Shaping a minibinder for a YruB-family glutaredoxin-like protein

A tryptophan, with its broad ring and a nitrogen able to donate a hydrogen bond, sits on a helix of our target, a glutaredoxin-like protein of the YruB family. Nearby loops make up much of the remaining site.

The target's sequence: MRMPMEHSTGAQKAHASAEEKSAKAAKVYSTTTCPWCVKVKDFLKEHGVKYTEVNISTDEKAREEMFEKSGQMGVPVTEIGDEIIVGFNREALKKALHIS

The starting binder, 89 residues long: SPKISKRLKRRVEKDLDRLVYDMLVGIDPYDMIYMFAKYVETPREMLDLLDYIFDKAMRRAGGDKEKREIARENHEMVKRLIEELIKNQ

Backbone model:
């Protein structure tokens, strides 16, 4: 008997499992037309990393938050736990996500 | 070797490592232009600065193929945007 693959059909989550999986969550500061932001998002998707996207074009508070965290104004900026990665830096993203 | 004026070299000196880093990773071309605008007074100076930073980035990348590819793509995209700004004057 194997576990359901989709988890969408009445499966109940355990709290401990949900907390462990959130360690891979990412937050991506981006703009609509940013080509390197697309590359970051594609990289995260390719490695099965869930992320939220914050568009700084129309969100002044988010822009200030990004500056405070990264020390600069350029996108993309990716937050993974306590790590802040500026730009499309594949090596730094892999390190923060603990992947090879 | 790409050259920039002595005055421009002095103005960018403290931020040079960061500008070279930005070229080696993917930063949105519009953001790169915004950052360059701090140091230059004309679009021609901006093109000179772009080439100067690109040369330094390629030297720092050395044999790292991924960093070299990113730097070349950044250089091309930023150059096109600067040329569009000049064209629309």

Every structure and binding effect here comes from computation, and none has been measured. Each mutant is made from the best binder so far, the incumbent, and compared with it. Swapped residues always belong to the binder.

What happens with glutamine in place of Asn74, a fourth-helix residue that rests against the target's Trp36 and hydrogen-bonds to it? The mutant is predicted to bind far more tightly and becomes the incumbent. Glutamine keeps both contacts, and binder Asp28 gains a hydrogen bond to target Thr31. The longer side chain may let the whole interface settle more comfortably.

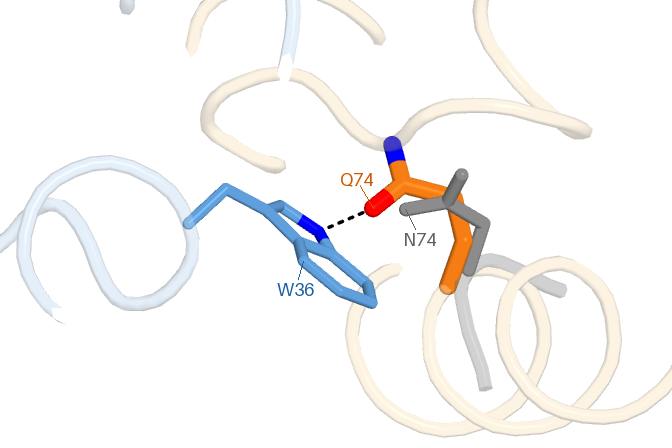
Glutamine (orange) in place of Asn74 (gray), beside target Trp36 (blue). Each close-up shows one of several predicted models, with close polar atoms joined by dashes; some don't hold up in repeat predictions, and the text doesn't count them.

What about valine in place of Asp28? This loop residue hydrogen-bonds to the target's Thr31, touches its Cys34 and Val75, and pairs backbones with the latter. The swap is expected to reduce affinity greatly. No reliable bound arrangement emerges, perhaps because valine cannot make the side-chain hydrogen bond and its branching strains the loop.

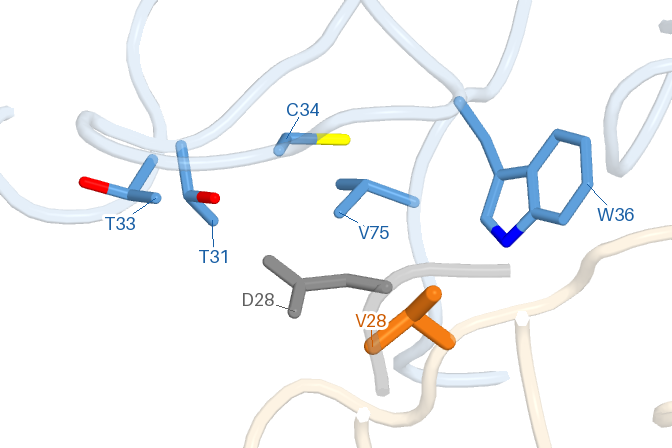
Valine in place of Asp28, near target Thr31, Cys34 and Val75.

How does methionine fare in place of Arg18, which only grazes target Gln72 from the first helix? It outperforms in silico and is kept. Methionine lies against that glutamine, and binder Asp22 gains a hydrogen bond to it. A flexible, uncharged chain plausibly fits this loop more closely.

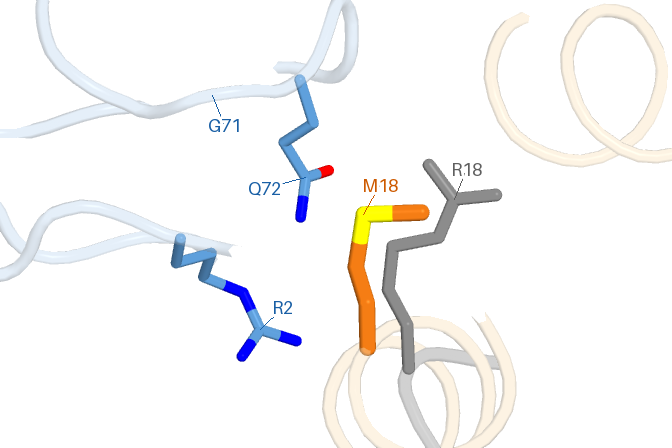
Methionine in place of Arg18, near target Gly71 and Gln72.

Does lysine in place of Leu81 matter, when this fourth-helix leucine has no lasting target contact? The mutant is a poorer predicted binder. Lysine has no such contact either, so the interface offers no explanation.

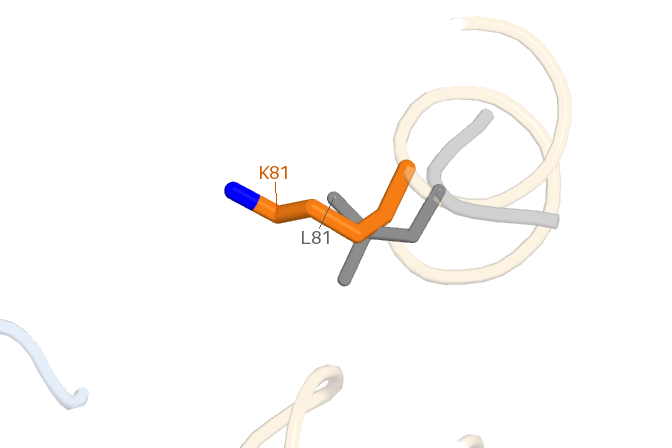
Lysine in place of Leu81, with no target residue close enough to draw.

And valine in place of Ile27, a loop residue leaning on target Val75? This mutant is predicted to bind far more weakly. Valine touches target Gly74 instead, and binder Met18 leaves target Gln72. Losing one carbon may shift how this incumbent sits.

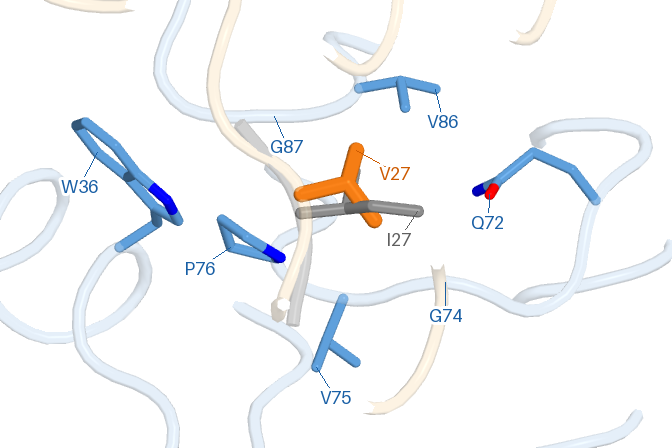
Valine in place of Ile27, near target Gln72, Gly74 and Val75.

What would you expect from tyrosine in place of Leu16, a first-helix residue with no steady partner on the target? It underperforms heavily in silico. Tyrosine finds no partner either, while binder Met18 and Asp22 both lose target Gln72. The larger ring may displace the helix that carries them.

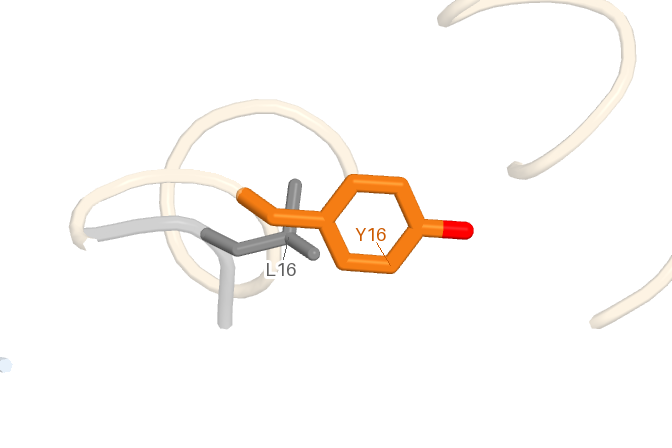
Tyrosine in place of Leu16, with no target residue close enough to draw.

Now take tyrosine in place of Met18, serine in place of Val25 and tyrosine in place of Asp31. On the target, the methionine touches Gln72; the valine touches Gly87 and Asn89 and pairs backbones with Phe88; the aspartate touches Gly74 and bonds to Val75's backbone. What follows? The mutant is a much poorer predicted binder. Position 18 loses contact, serine keeps only the backbone bond, and the new Tyr31 lies on target Met73 and Gly74. Despite gains elsewhere, binder Tyr21 also loses target Val86 and Asn89. The first helix seems to loosen, though no single swap can be blamed.

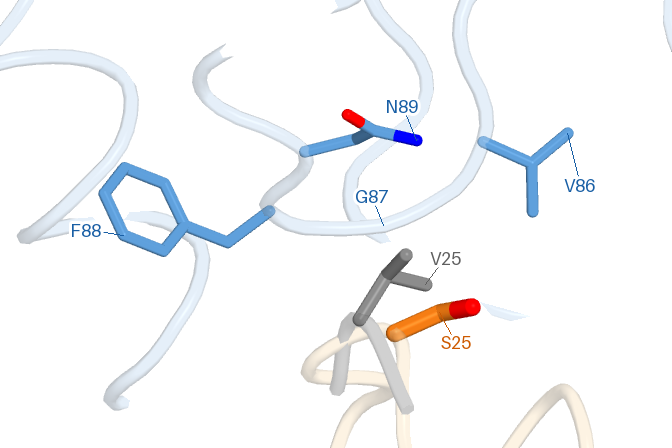
Serine in place of Val25, near target Gly87, Phe88 and Asn89.

What of leucine in place of Pro29, which meets target Pro35 from the second helix? The swap is expected to reduce affinity sharply. Leucine keeps that contact and binder Ile27 gains target Gly74, but the hydrogen bonds to target Gln72 and Thr31 disappear. Proline's rigidity probably holds the neighboring loop in shape.

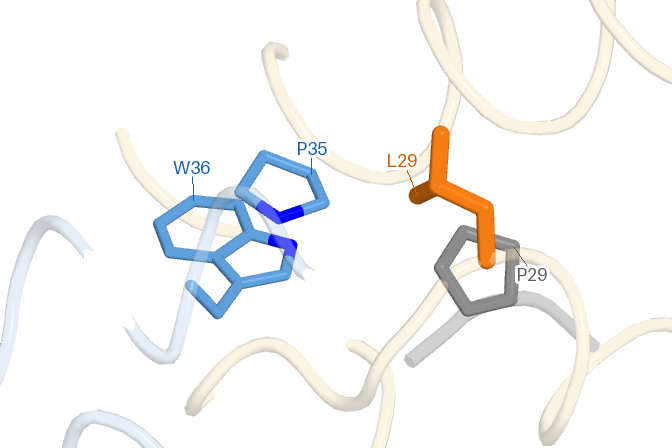
Leucine in place of Pro29, near target Pro35 and Trp36.

Suppose we have glutamate in place of Met18 and threonine in place of both Tyr21 and Val25, three residues that together engage the target's Gln72 and its stretch from Val86 to Asn89. Which way does it go? The mutant is predicted to bind far more weakly and has no dependable placement. These more polar side chains may remove too much packing surface, though their effects cannot be separated.

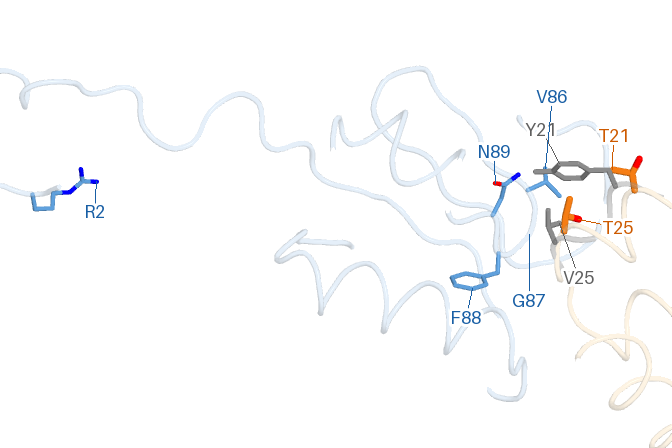
Threonines in place of Tyr21 and Val25, near target Val86 through Asn89.

How about serine in place of Asp22, phenylalanine in place of Glu73 and leucine in place of Met77? The aspartate bonds to target Gln72, the other two touch target Trp36, and the methionine also reaches target Pro35. The trio underperforms greatly in silico. Both new nonpolar residues touch the tryptophan, but leucine misses the proline, and binder positions 18 and 22 lose the glutamine. Added hydrophobic surface apparently cannot cover those losses.

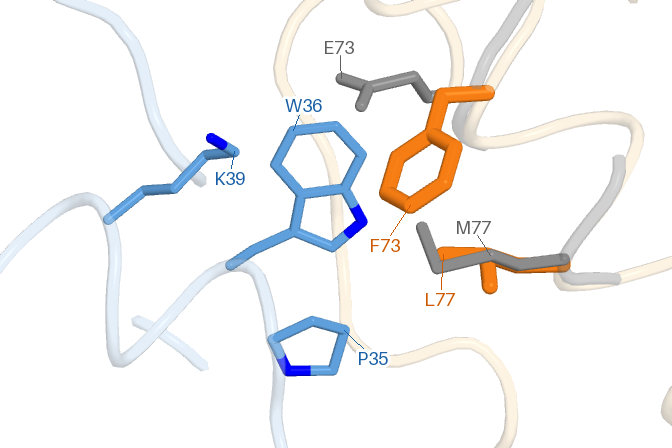
Phenylalanine in place of Glu73 and leucine in place of Met77, near target Pro35, Trp36 and Lys39.

What comes of leucine in place of Asp22, glutamate in place of Ile27 and leucine in place of Ile70, where the originals contact target Gln72, Val75 and Trp36 respectively? We get a far poorer predicted binder, with no convincing position on the target. Burying a charge or forfeiting a hydrogen bond could be responsible, but neither is isolated.

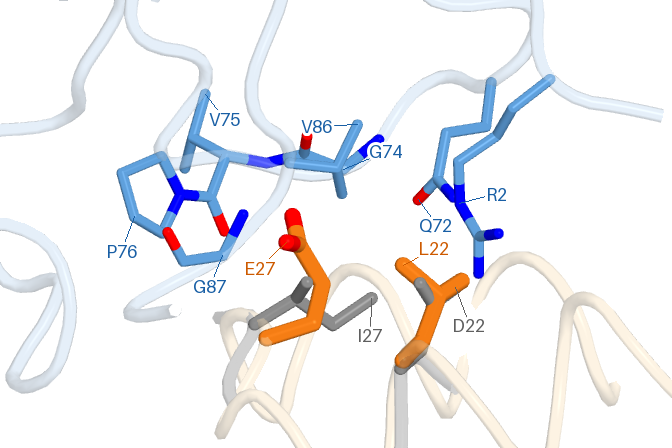
Leucine in place of Asp22 and glutamate in place of Ile27, laid onto the incumbent's pose near target Gln72 and Val75.

Consider tyrosine in place of Asp28, isoleucine in place of Asp31 and methionine in place of Gln74. The originals hydrogen-bond to target Thr31, Val75 and Trp36. What is your guess? Together the swaps are expected to reduce affinity greatly, and no trustworthy complex results. Position 28 is a plausible suspect, given what valine does there alone.

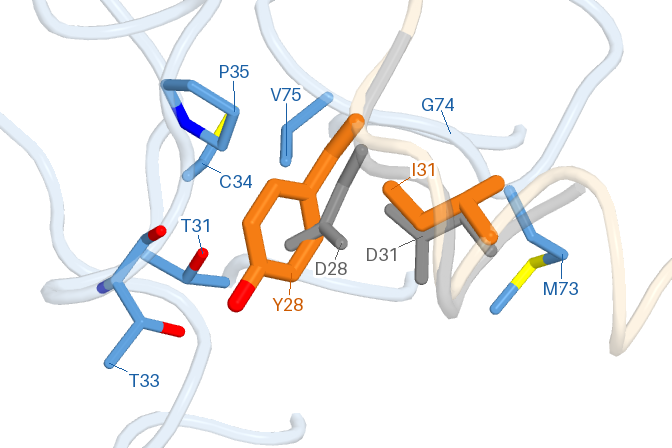
Tyrosine in place of Asp28 and isoleucine in place of Asp31, laid onto the incumbent's pose near target Thr31, Cys34 and Val75.

What does glutamate do in place of Pro29, the partner of target Pro35? The mutant is predicted to bind much more weakly. That contact survives, but the binder loses its hold on target Gln72 and Thr31. Two very different replacements now cost the same hydrogen bonds, which suggests that proline's backbone constraint is what matters.

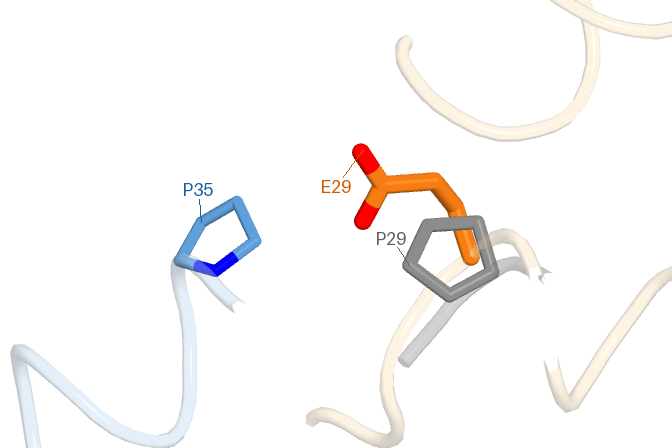
Glutamate in place of Pro29, beside target Pro35.

Next come glutamine in place of Asp22, arginine in place of Lys67 and asparagine in place of Ile70. The aspartate bonds to target Gln72, the lysine has no steady partner, and the isoleucine touches target Trp36. How does this compare? It is a better predicted binder and becomes the incumbent. Glutamine keeps the bond, arginine brushes target Asn89, and asparagine stays against the tryptophan while bonding to target Phe88's backbone. Other gains include a salt bridge from binder Glu73 to target Lys39, while binder Tyr21 and Gly26 lose bonds to the target's backbone. Asparagine's double role may help, but the credit belongs to the set.

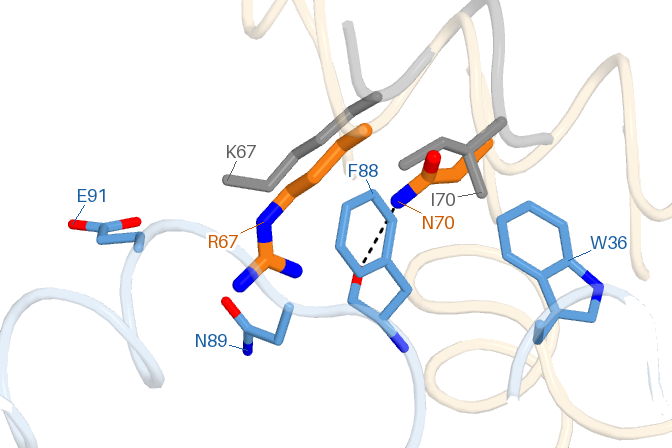
Arginine in place of Lys67 and asparagine in place of Ile70, near target Trp36, Phe88 and Asn89.

What about isoleucine in place of Glu73, which now touches target Trp36 and pairs with target Lys39? The mutant underperforms in silico. Isoleucine still meets the tryptophan, so the missing salt bridge is the likely cost.

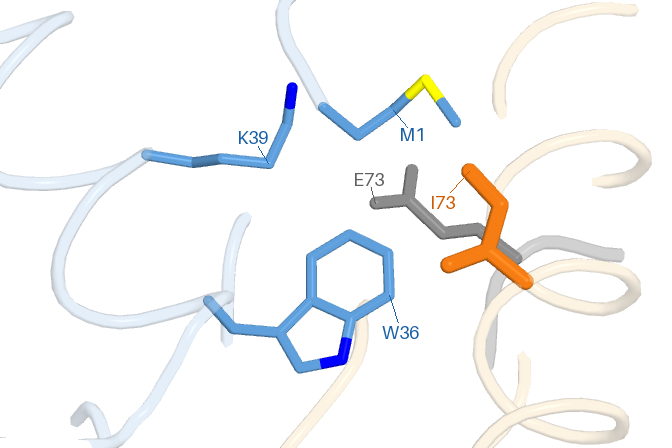
Isoleucine in place of Glu73, near target Trp36 and Lys39.

And isoleucine in place of Asp31, which now forms a salt bridge with target Arg63 besides touching target Gly74 and bonding to target Val75's backbone? Predicted affinity is about unchanged, and the incumbent stays. Isoleucine keeps only the glycine contact, and binder Asp28 loses its packing against the target valine. Perhaps the aspartate's polar bonds barely repay the cost of shedding water.

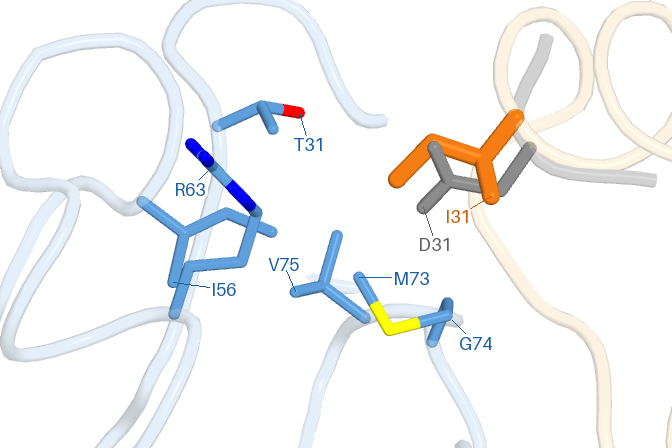
Isoleucine in place of Asp31, near target Arg63, Gly74 and Val75.

What if isoleucine in place of Asp31 comes with valine in place of Ile27 and glutamate in place of Met35? Binder Ile27 now touches target Gly74 and Val75 and makes a backbone hydrogen bond to target Trp36, while Met35 has no steady partner. The mutant roughly ties in silico, so the incumbent remains. Valine keeps both packing contacts, isoleucine meets target Met73 and Gly74, and glutamate skims that methionine. Retaining target Val75 may explain why valine is tolerated this time, although the surrounding sequence differs too.

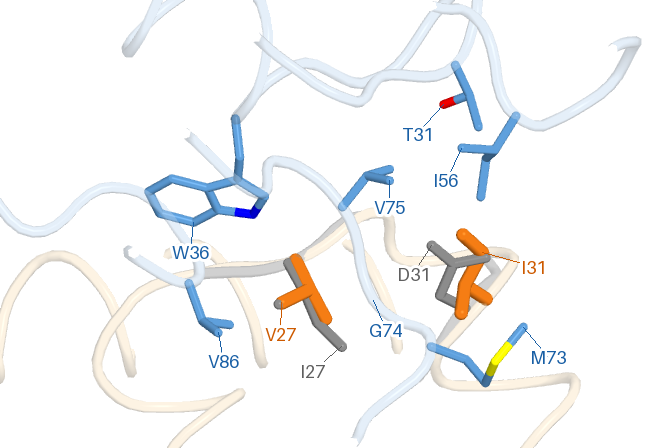
Valine in place of Ile27 and isoleucine in place of Asp31, near target Met73, Gly74 and Val75.

The best design therefore carries Met18, Gln22, Arg67, Asn70 and Gln74. Its interface is modelled with confidence, and it is predicted to bind far more tightly than the starting binder.

Its sequence: SPKISKRLKRRVEKDLDMLVYQMLVGIDPYDMIYMFAKYVETPREMLDLLDYIFDKAMRRAGGDKERRENAREQHEMVKRLIEELIKNQ

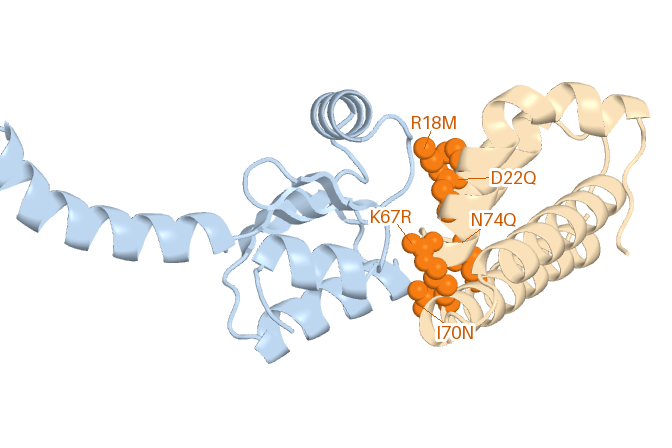
The final complex, with the target pale blue, the binder pale orange and the changed side chains as orange spheres.

So what does this target want? Around its Trp36, the predictions favor binder side chains that combine packing with a polar bond: Gln74 to the ring itself, Glu73 to target Lys39 and, on less direct evidence, Asn70 to target Phe88's backbone. Binder Met77 adds nonpolar cover.

In the binder's loop and just beyond, they favor Asp28 against target Thr31, Cys34 and Val75, a rigid Pro29, and a branched nonpolar residue at 27, with isoleucine the safer choice. Position 31 accepts aspartate or isoleucine. On the first helix, they favor Met18 and a hydrogen-bonding residue at 22 facing target Gln72, with binder Tyr21 and Val25 retained near target Asn89.

The predictions argue against replacing the binder's Asp28 or Pro29, making position 73 hydrophobic, or assuming that its Leu16 and Leu81 are free to change because they make no steady contact with the target.